# Substitutions at the interface between a minibinder and an acyl carrier protein

A tryptophan in a loop, next to a phenylalanine, was the most distinctive residue of the binding site on the target, an acyl carrier protein from Planctomycetaceae. The starting design, an 85-residue minibinder, met this loop with two helices. All structures and effects on binding described here were computed, not measured.

Target sequence: MHKYRDASQRLTIEFFNIDAVLYQQITQIVVNQFQLQPVGEPVTGAEERFQDFQHLRKVIGLEWDFWSGYSVVAKTKSAEKLVRKIAALIEMHHS

Starting design: QNYFDFDLDGLEDEADLEQMLAMLKAINNQVVSLHEIAEKNAKDPSLSPAVRDFSRRMVEIYEGMLRELKQYGLIVLARLRKAQQ

A model of the two together, with the target as the first chain:
Amino acid sequence: MHKYRDASQRLTIEFFNIDAVLYQQITQIVVNQFQLQPVGEPVTGAEERFQDFQHLRKVIGLEWDFWSGYSVVAKTKSAEKLVRKIAALIEMHHS
Amino acid sequence: QNYFDFDLDGLEDEADLEQMLAMLKAINNQVVSLHEIAEKNAKDPSLSPAVRDFSRRMVEIYEGMLRELKQYGLIVLARLRKAQQ
């Protein structure tokens, strides 16, 4: 697990060892646990997958790319606590 | 630390970005393979202390290279995403 702020100062937590094949499974677990609603359509590229979600105006990204692995991004400042909770769930299910 | 000198100035065309992405992935995979060998050798008690010390220094260099490749890779992915909109 790696925690940092991106170029836009958004809290980002990465799990380097999670492979692309696990993206959908982990995302479904997270969406169900935190009752997340999708914001827009999922994007699937050659070396990245991502979709934004919200809960009570807290907007997050659940993302995967070749370099970062699985990542959870706070898209609003208010979402940072939610991002930390999601990362704790992911860490409990995957090492 | 500047292990690579990729010129990304004005690189906006989708086909050029895809070519750069493929190149960065290929280089990244090679560095990962070298990093794994160096890590193994750094901890191998059957190797001489000098070889283990050299291997530990190489681990540090490969980790720096991987950090740099990630920086380039994320820039290229962001531009490719924009070009495809």

On binder helix 1, Leu21, Leu24 and Lys25 lay against target Trp67, and Asn28 formed a hydrogen bond to it. Lys70 and Leu77 met the same residue from helix 2. Salt bridges joined binder Lys25, Lys70 and Arg81 to target Glu47, Glu14 and Glu48, respectively. Each trial was compared with the working design, the best up to that point, and only substitutions from favorable trials were carried forward.

## The two helices facing target Trp67

Trial 1 introduced L77K on helix 2, where the leucine had rested against target Glu47 and Trp67. The substitution was computed to be unfavorable. No reliable pose emerged, so the reason was uncertain, but a charge near Glu47 may have been a poor exchange for nonpolar packing.

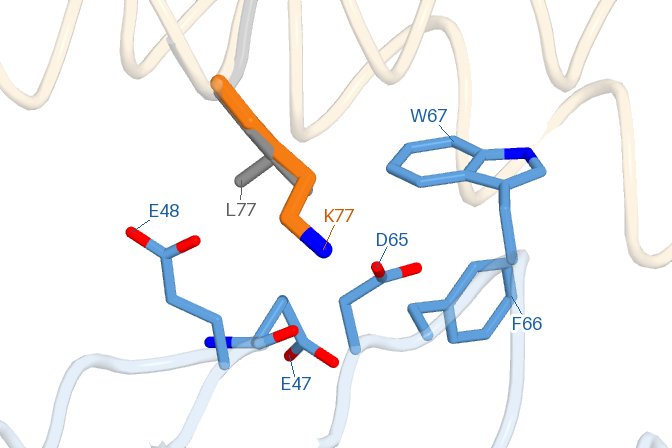
L77K, with the variant laid onto the earlier pose, showing the old side chain in gray, the new one in orange and target residues, including Glu47 and Trp67, in blue. Dashes in these pictures mark polar contacts in a single prediction; only those that persist from model to model count as bonds in the text.

In trial 2, E63W replaced a helix 2 glutamate that had no persistent contact with the target. The computed effect was neutral, and the glutamate stayed. The tryptophan also found no steady partner, so its large ring apparently added nothing to the interface.

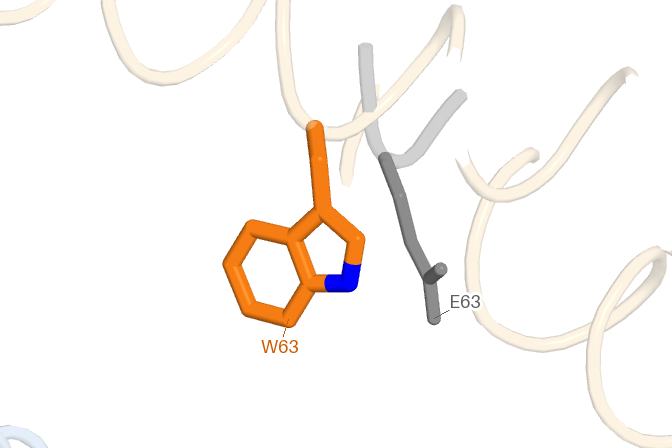
E63W, with no target residue near enough to be drawn.

Trial 3 made L21M at a helix 1 leucine that touched target Trp67. This was computed to be favorable, and Met21 entered the working design. The methionine kept that contact and binder Leu74 also reached Trp67, while binder Asn28 lost its packing with target Phe66. A flexible, unbranched side chain may have let the helices settle better around the indole ring.

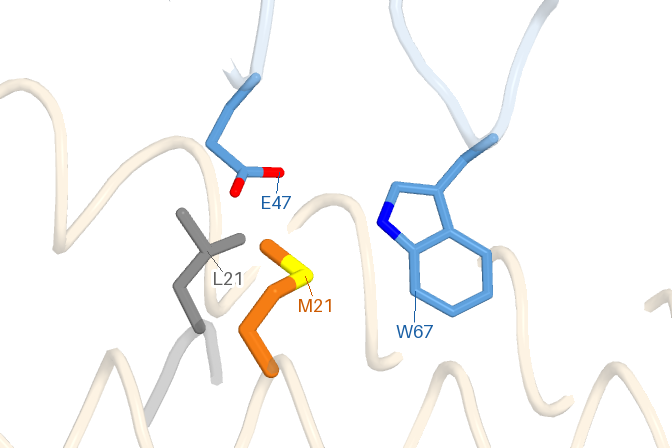
L21M beside target Glu47 and Trp67.

One turn along helix 1, trial 4 applied L24I to another leucine bordering target Trp67. The change was computed to be strongly unfavorable, and the binder could not be placed with confidence. Isoleucine branches closer to the backbone than leucine, which suggested that shape mattered here beyond hydrophobicity.

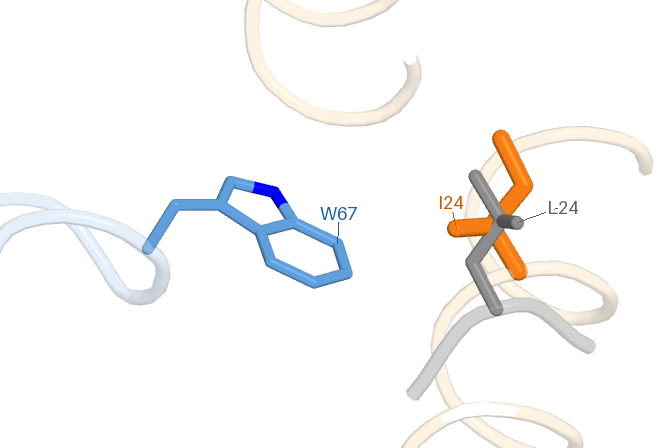
L24I beside target Trp67.

Trial 5 combined E36A, at a helix 1 position without steady target contact, with L77R, at a leucine now lying against target Glu47 and Asp65. The pair was computed to be unfavorable. Ala36 stayed clear of the target, while Arg77 formed a salt bridge with Glu47. Some contacts appeared elsewhere, but binder Leu74 left target Trp67. The ion pair may not have repaid the lost packing, although neither substitution was isolated.

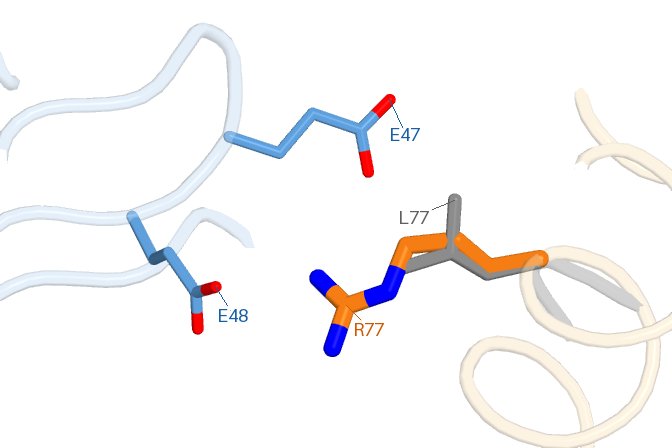
L77R near target Glu47 and Glu48, with the old binder laid onto the new pose.

In trial 6, L77S alone replaced the same leucine beside target Glu47 and Asp65. The computed effect was strongly unfavorable, with no dependable pose. Serine is small, polar and a weak helix former. Together with the lysine and arginine variants, it pointed to a need for nonpolar bulk at this position.

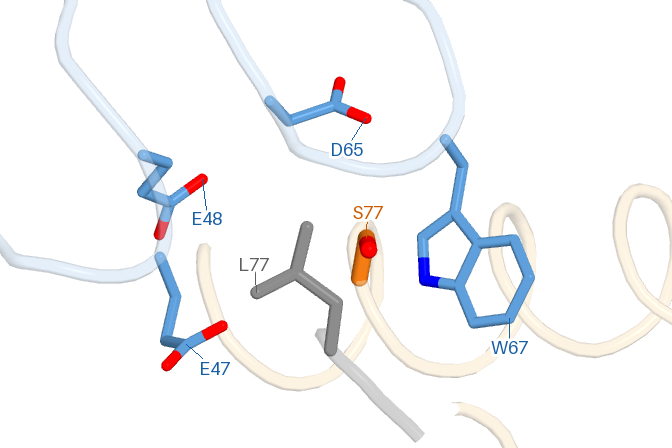
L77S near target Glu47, Glu48, Asp65 and Trp67.

Trial 7 paired K70R with L77R. Binder Lys70 had formed a salt bridge with target Glu14 and leaned on Trp67, while binder Leu77 had touched target Glu47 and Asp65. Together they were computed to be strongly unfavorable, and the pose was unresolved. Since L77R had cost less in trial 5, the broader charged group of Arg70 may have added a penalty.

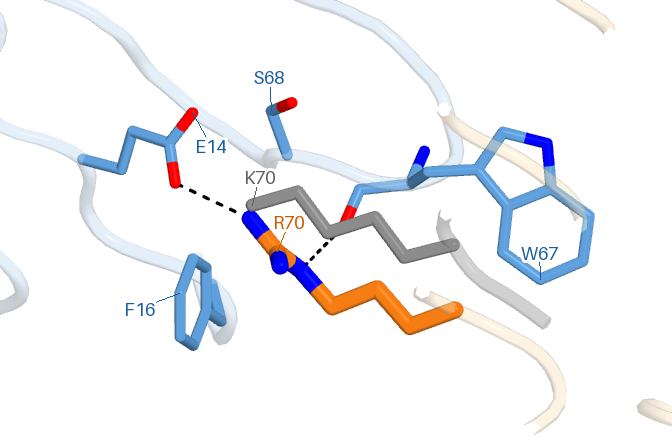
K70R among target Glu14, Phe16, Trp67 and Ser68.

L69A and L74F, in trial 8, changed two helix 2 leucines, the first only grazing target Trp67 and the second packed against it. This combination was computed to be strongly unfavorable. Without a trustworthy pose, crowding by the phenylalanine could not be distinguished from a loss of support at the alanine.

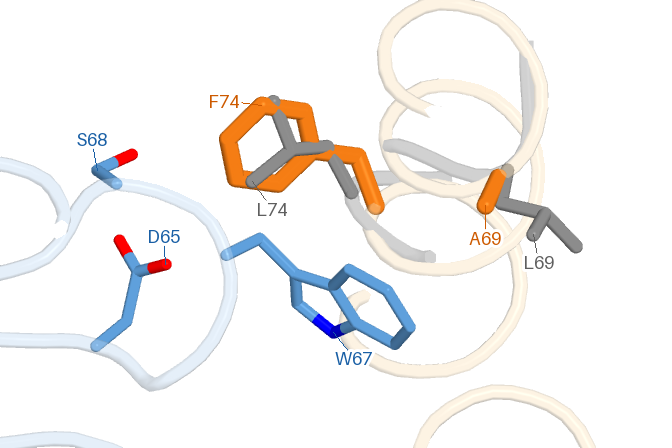
L69A and L74F near target Asp65, Trp67 and Ser68.

Trial 9 made M21L, at the methionine touching target Trp67, and Q30S, at a helix 1 glutamine with no steady target partner. The result was computed to be unfavorable. Leu21 touched target Glu47 and Trp67, and Ser30 remained unengaged. However, binder Asn28 and Leu74 lost their packing with Trp67, and binder Leu77 lost target Asp65. This agreed with the preference for methionine in trial 3, though Q30S may have contributed.

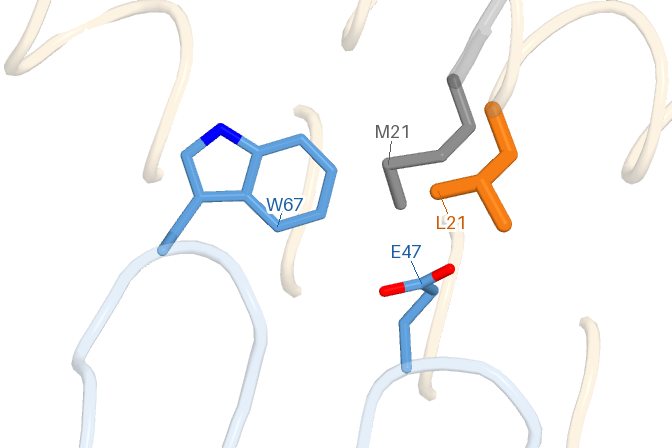
M21L beside target Glu47 and Trp67.

Trial 10 joined M21L to K70R, altering two neighbors of target Trp67, of which the lysine also paired with target Glu14. The substitutions were computed to be strongly unfavorable and gave no reliable pose. Both variants containing Arg70 had now behaved this way, hinting that positive charge alone was insufficient there, but K70R was never tested by itself.

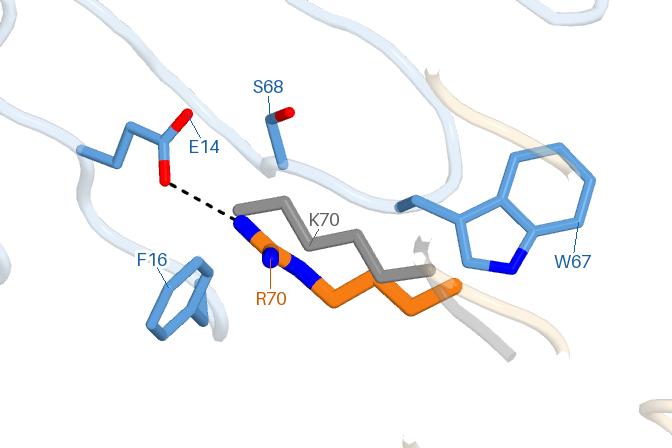
K70R near target Glu14, Phe16, Trp67 and Ser68.

## Helix 2 and the target strands

In trial 11, E63W and L66G replaced two helix 2 residues, neither in steady contact with the target. The pair was computed to be favorable, and both were carried forward. The pose shifted, with Trp63 lying against target His2, Tyr4 and Phe16 and forming a hydrogen bond to Glu14. Binder Gly66 just brushed Phe16, binder Val31 and Val32 closed against it, and binder Asn28 regained target Phe66. In exchange, binder Lys70, Leu74 and Leu77 lost their respective contacts with target Glu14, Trp67 and Glu47.

Because E63W had been neutral in trial 2, removing the nearby leucine may have let the tryptophan reach this aromatic patch. L66G was not tested alone, however, and the working design had since acquired Met21.

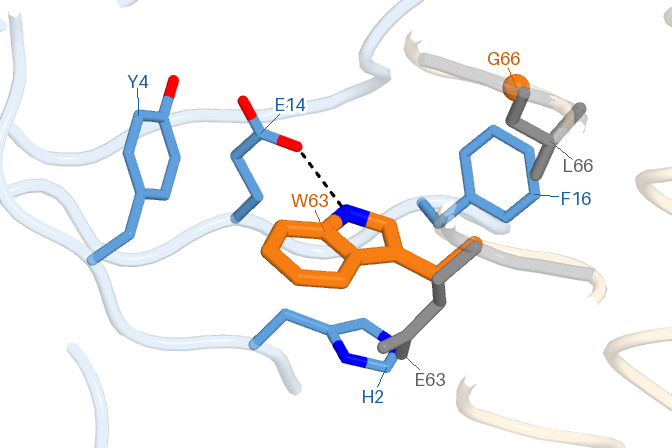
E63W and L66G near target His2, Tyr4, Glu14 and Phe16, with the old binder laid onto the new pose.

Trial 12 tested K70L. In the shifted pose, the lysine formed a salt bridge with target Asp65, a hydrogen bond to Ser68 and a packing contact with Trp67. Its replacement was computed to be strongly unfavorable, leaving the binder's placement uncertain. Leucine could supply hydrocarbon for the ring but neither polar interaction, which probably accounted for the loss.

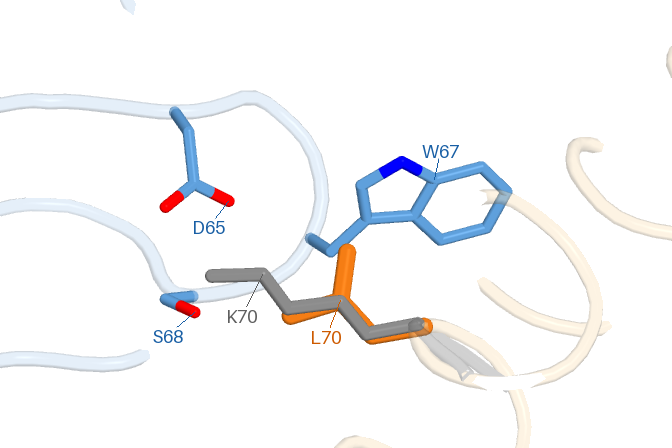
K70L near target Asp65, Trp67 and Ser68, with the variant laid onto the earlier pose.

## Helix 1 and the target loops

Trial 13 brought together N28H and E36A. The asparagine had lain against target Phe66 and Trp67, and the glutamate had only skimmed target Asn17. These substitutions were computed to be strongly favorable and joined the working design. His28 contacted target Phe16, Phe66 and Trp67 and formed a hydrogen bond to the Trp67 backbone, while Ala36 remained marginal. Binder Glu39 gained a hydrogen bond to the backbone of target Met1, and binder Leu24 left Trp67. A polar ring spanning both aromatic loops was a plausible explanation, although the share due to E36A was unknown.

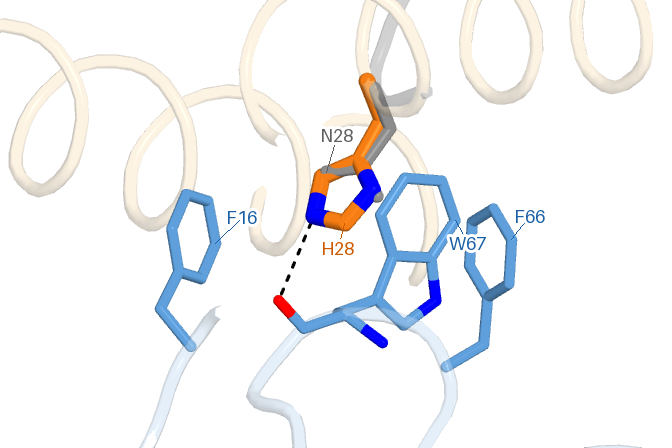
N28H among target Phe16, Phe66 and Trp67.

In trial 14, H28F replaced that bridging histidine, and V32K replaced a valine resting on target Phe16. The computed outcome was unfavorable. Phe28 kept the aromatic partners but lacked the backbone hydrogen bond. Lys32 still touched Phe16 and added a backbone hydrogen bond with target Asn17 and a salt bridge with Asp19. Meanwhile, binder Val31 lost Phe16, and binder Glu39 lost its bond to Asn17. The losses apparently outweighed the gains, but could not be assigned to one substitution.

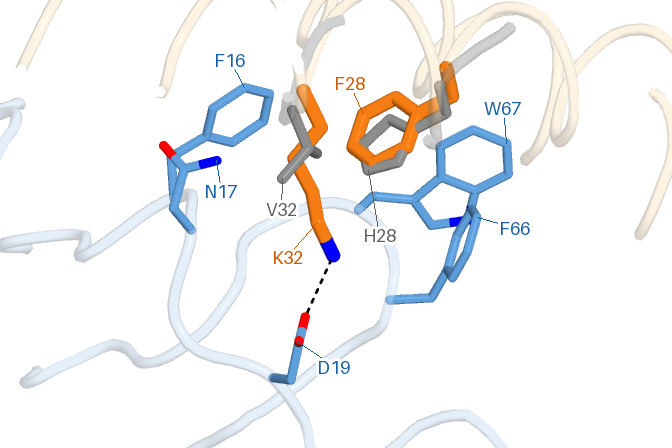
H28F and V32K near target Phe16, Asn17, Asp19, Phe66 and Trp67.

Trial 15 combined H28I, at the histidine contacting target Phe16, Phe66 and Trp67, with G73Y, at a helix 2 glycine that scarcely reached Trp67. They were computed to be strongly unfavorable, and no credible pose was obtained. Either the loss of the histidine's ring and hydrogen bond or the bulk of the tyrosine could have been responsible.

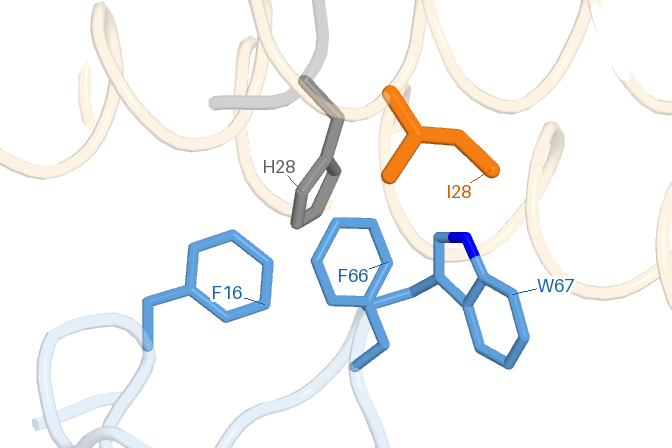
H28I beside target Phe16, Phe66 and Trp67.

K25H and H28R followed in trial 16. Both original residues touched target Phe66 and Trp67, with the lysine also bridging to target Glu47 and the histidine reaching Phe16. The pair was computed to be neutral and was not retained. His25 formed a hydrogen bond to Glu47, and Arg28 formed one to the Phe66 backbone. Both packed with Phe66 and Trp67, though Arg28 missed Phe16. Binder Leu24 and Val32 gained target Trp67 and Asn17, respectively. Each position still combined packing with a polar bond, which may explain the tolerance.

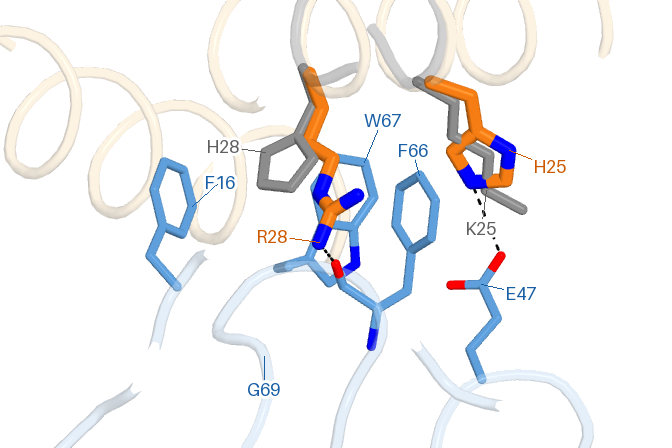
K25H and H28R near target Phe16, Glu47, Phe66 and Trp67.

Trial 17 introduced V31E at a valine lying against target Phe16. This single substitution was computed to be strongly unfavorable. Glu31 made no lasting target contact. Although binder Ala36 reached Phe16, binder His28 lost it, and binder His35 lost its hydrogen bonds to target His2 and Asn17. A carboxylate probably suited the nonpolar ring poorly and disturbed the neighboring contacts.

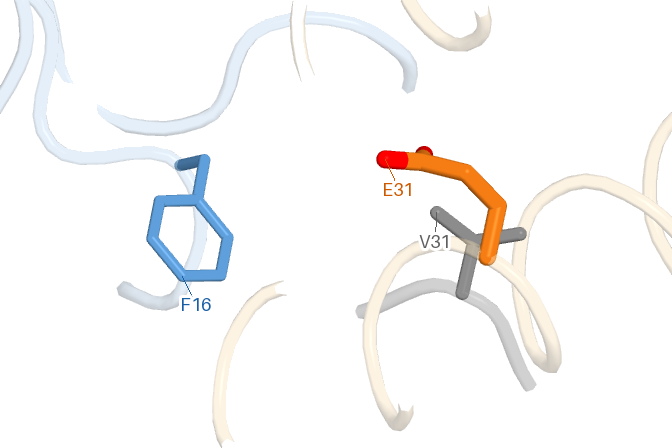
V31E beside target Phe16.

In trial 18, A36Q lengthened a side chain that only just met target Asn17. The computed effect was neutral, so Ala36 remained. Gln36 and binder Val32 packed against Asn17 while binder His35 ceased to, suggesting that contacts had merely been redistributed.

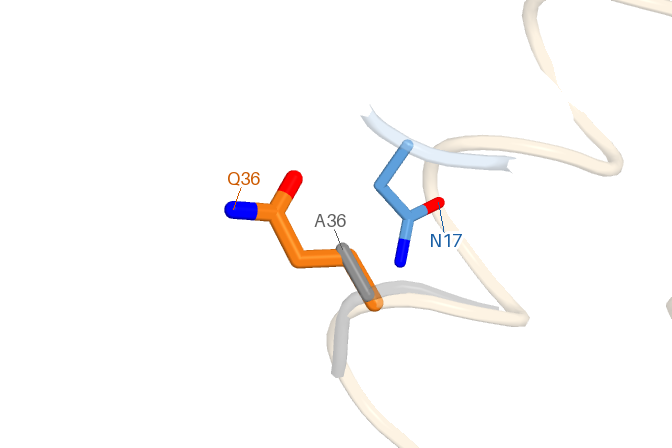
A36Q beside target Asn17.

Trial 19 repeated A36Q near target Asn17 and added K25W, at the lysine that paired with target Glu47 and lay along Phe66 and Trp67. The combination was computed to be strongly unfavorable. Gln36 again touched Asn17, and Trp25 kept the aromatic contacts, but the salt bridge disappeared and binder His28 lost target Phe16. Since A36Q alone had been neutral, K25W was the likely cause. Unlike the histidine in trial 16, the bulky tryptophan made no polar bond to Glu47.

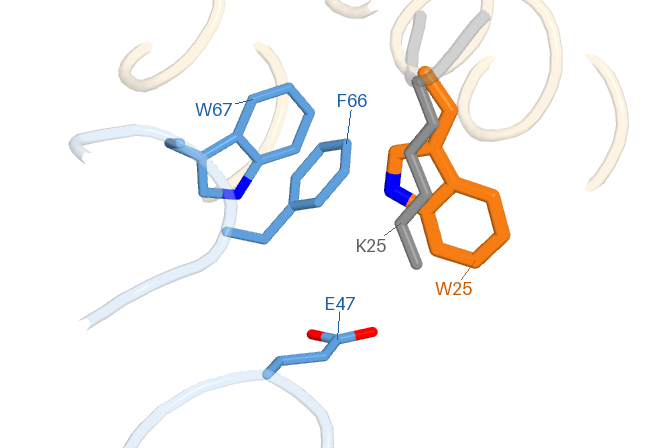
K25W near target Glu47, Phe66 and Trp67.

## The interface as a whole

The best design was that of trial 13, carrying L21M, N28H, E36A, E63W and L66G. It was computed to be far more favorable than the start, and its interface was predicted with confidence.

Final design: QNYFDFDLDGLEDEADLEQMMAMLKAIHNQVVSLHAIAEKNAKDPSLSPAVRDFSRRMVEIYWGMGRELKQYGLIVLARLRKAQQ

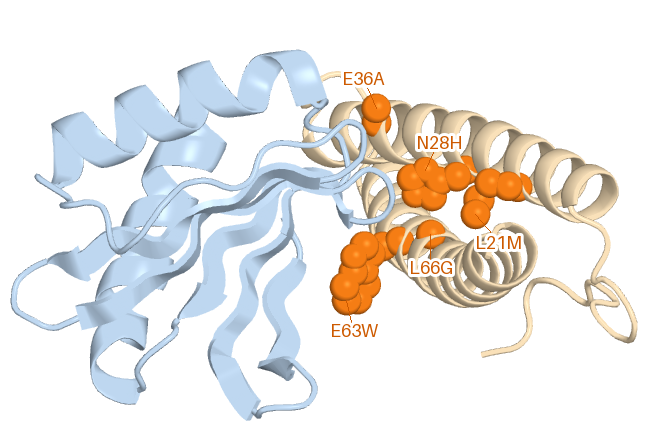
The final complex, with the target in pale blue, the binder in pale orange and side chains that differ from the start as orange spheres.

The predictions favored a binder that covered both the target's Phe66–Trp67 loop and the patch around its Phe16. At the loop, they preferred a flexible methionine at binder position 21, together with side chains that combined packing with a polar bond. Binder Lys25 bonded to target Glu47, binder His28 to the loop backbone and binder Lys70 to target Ser68. Histidine at 25 with arginine at 28 served about equally well.

Around target Phe16, the favored design placed nonpolar valines at binder positions 31 and 32, and a tryptophan at 63 accompanied by glycine at 66. Binder His35 and Glu39 supplied hydrogen bonds to target Asn17 and the N-terminal residues, and binder Lys43 paired with target Glu91.

The predictions argued against glutamate at binder position 31, isoleucine at 24, tryptophan at 25, replacement of Lys70 and, at least in the earlier pose, polar residues at 77. Variants without a hydrogen-bonding side chain at 28 also fared poorly, as did those with new salt bridges from 32 or 77, although each carried a second substitution.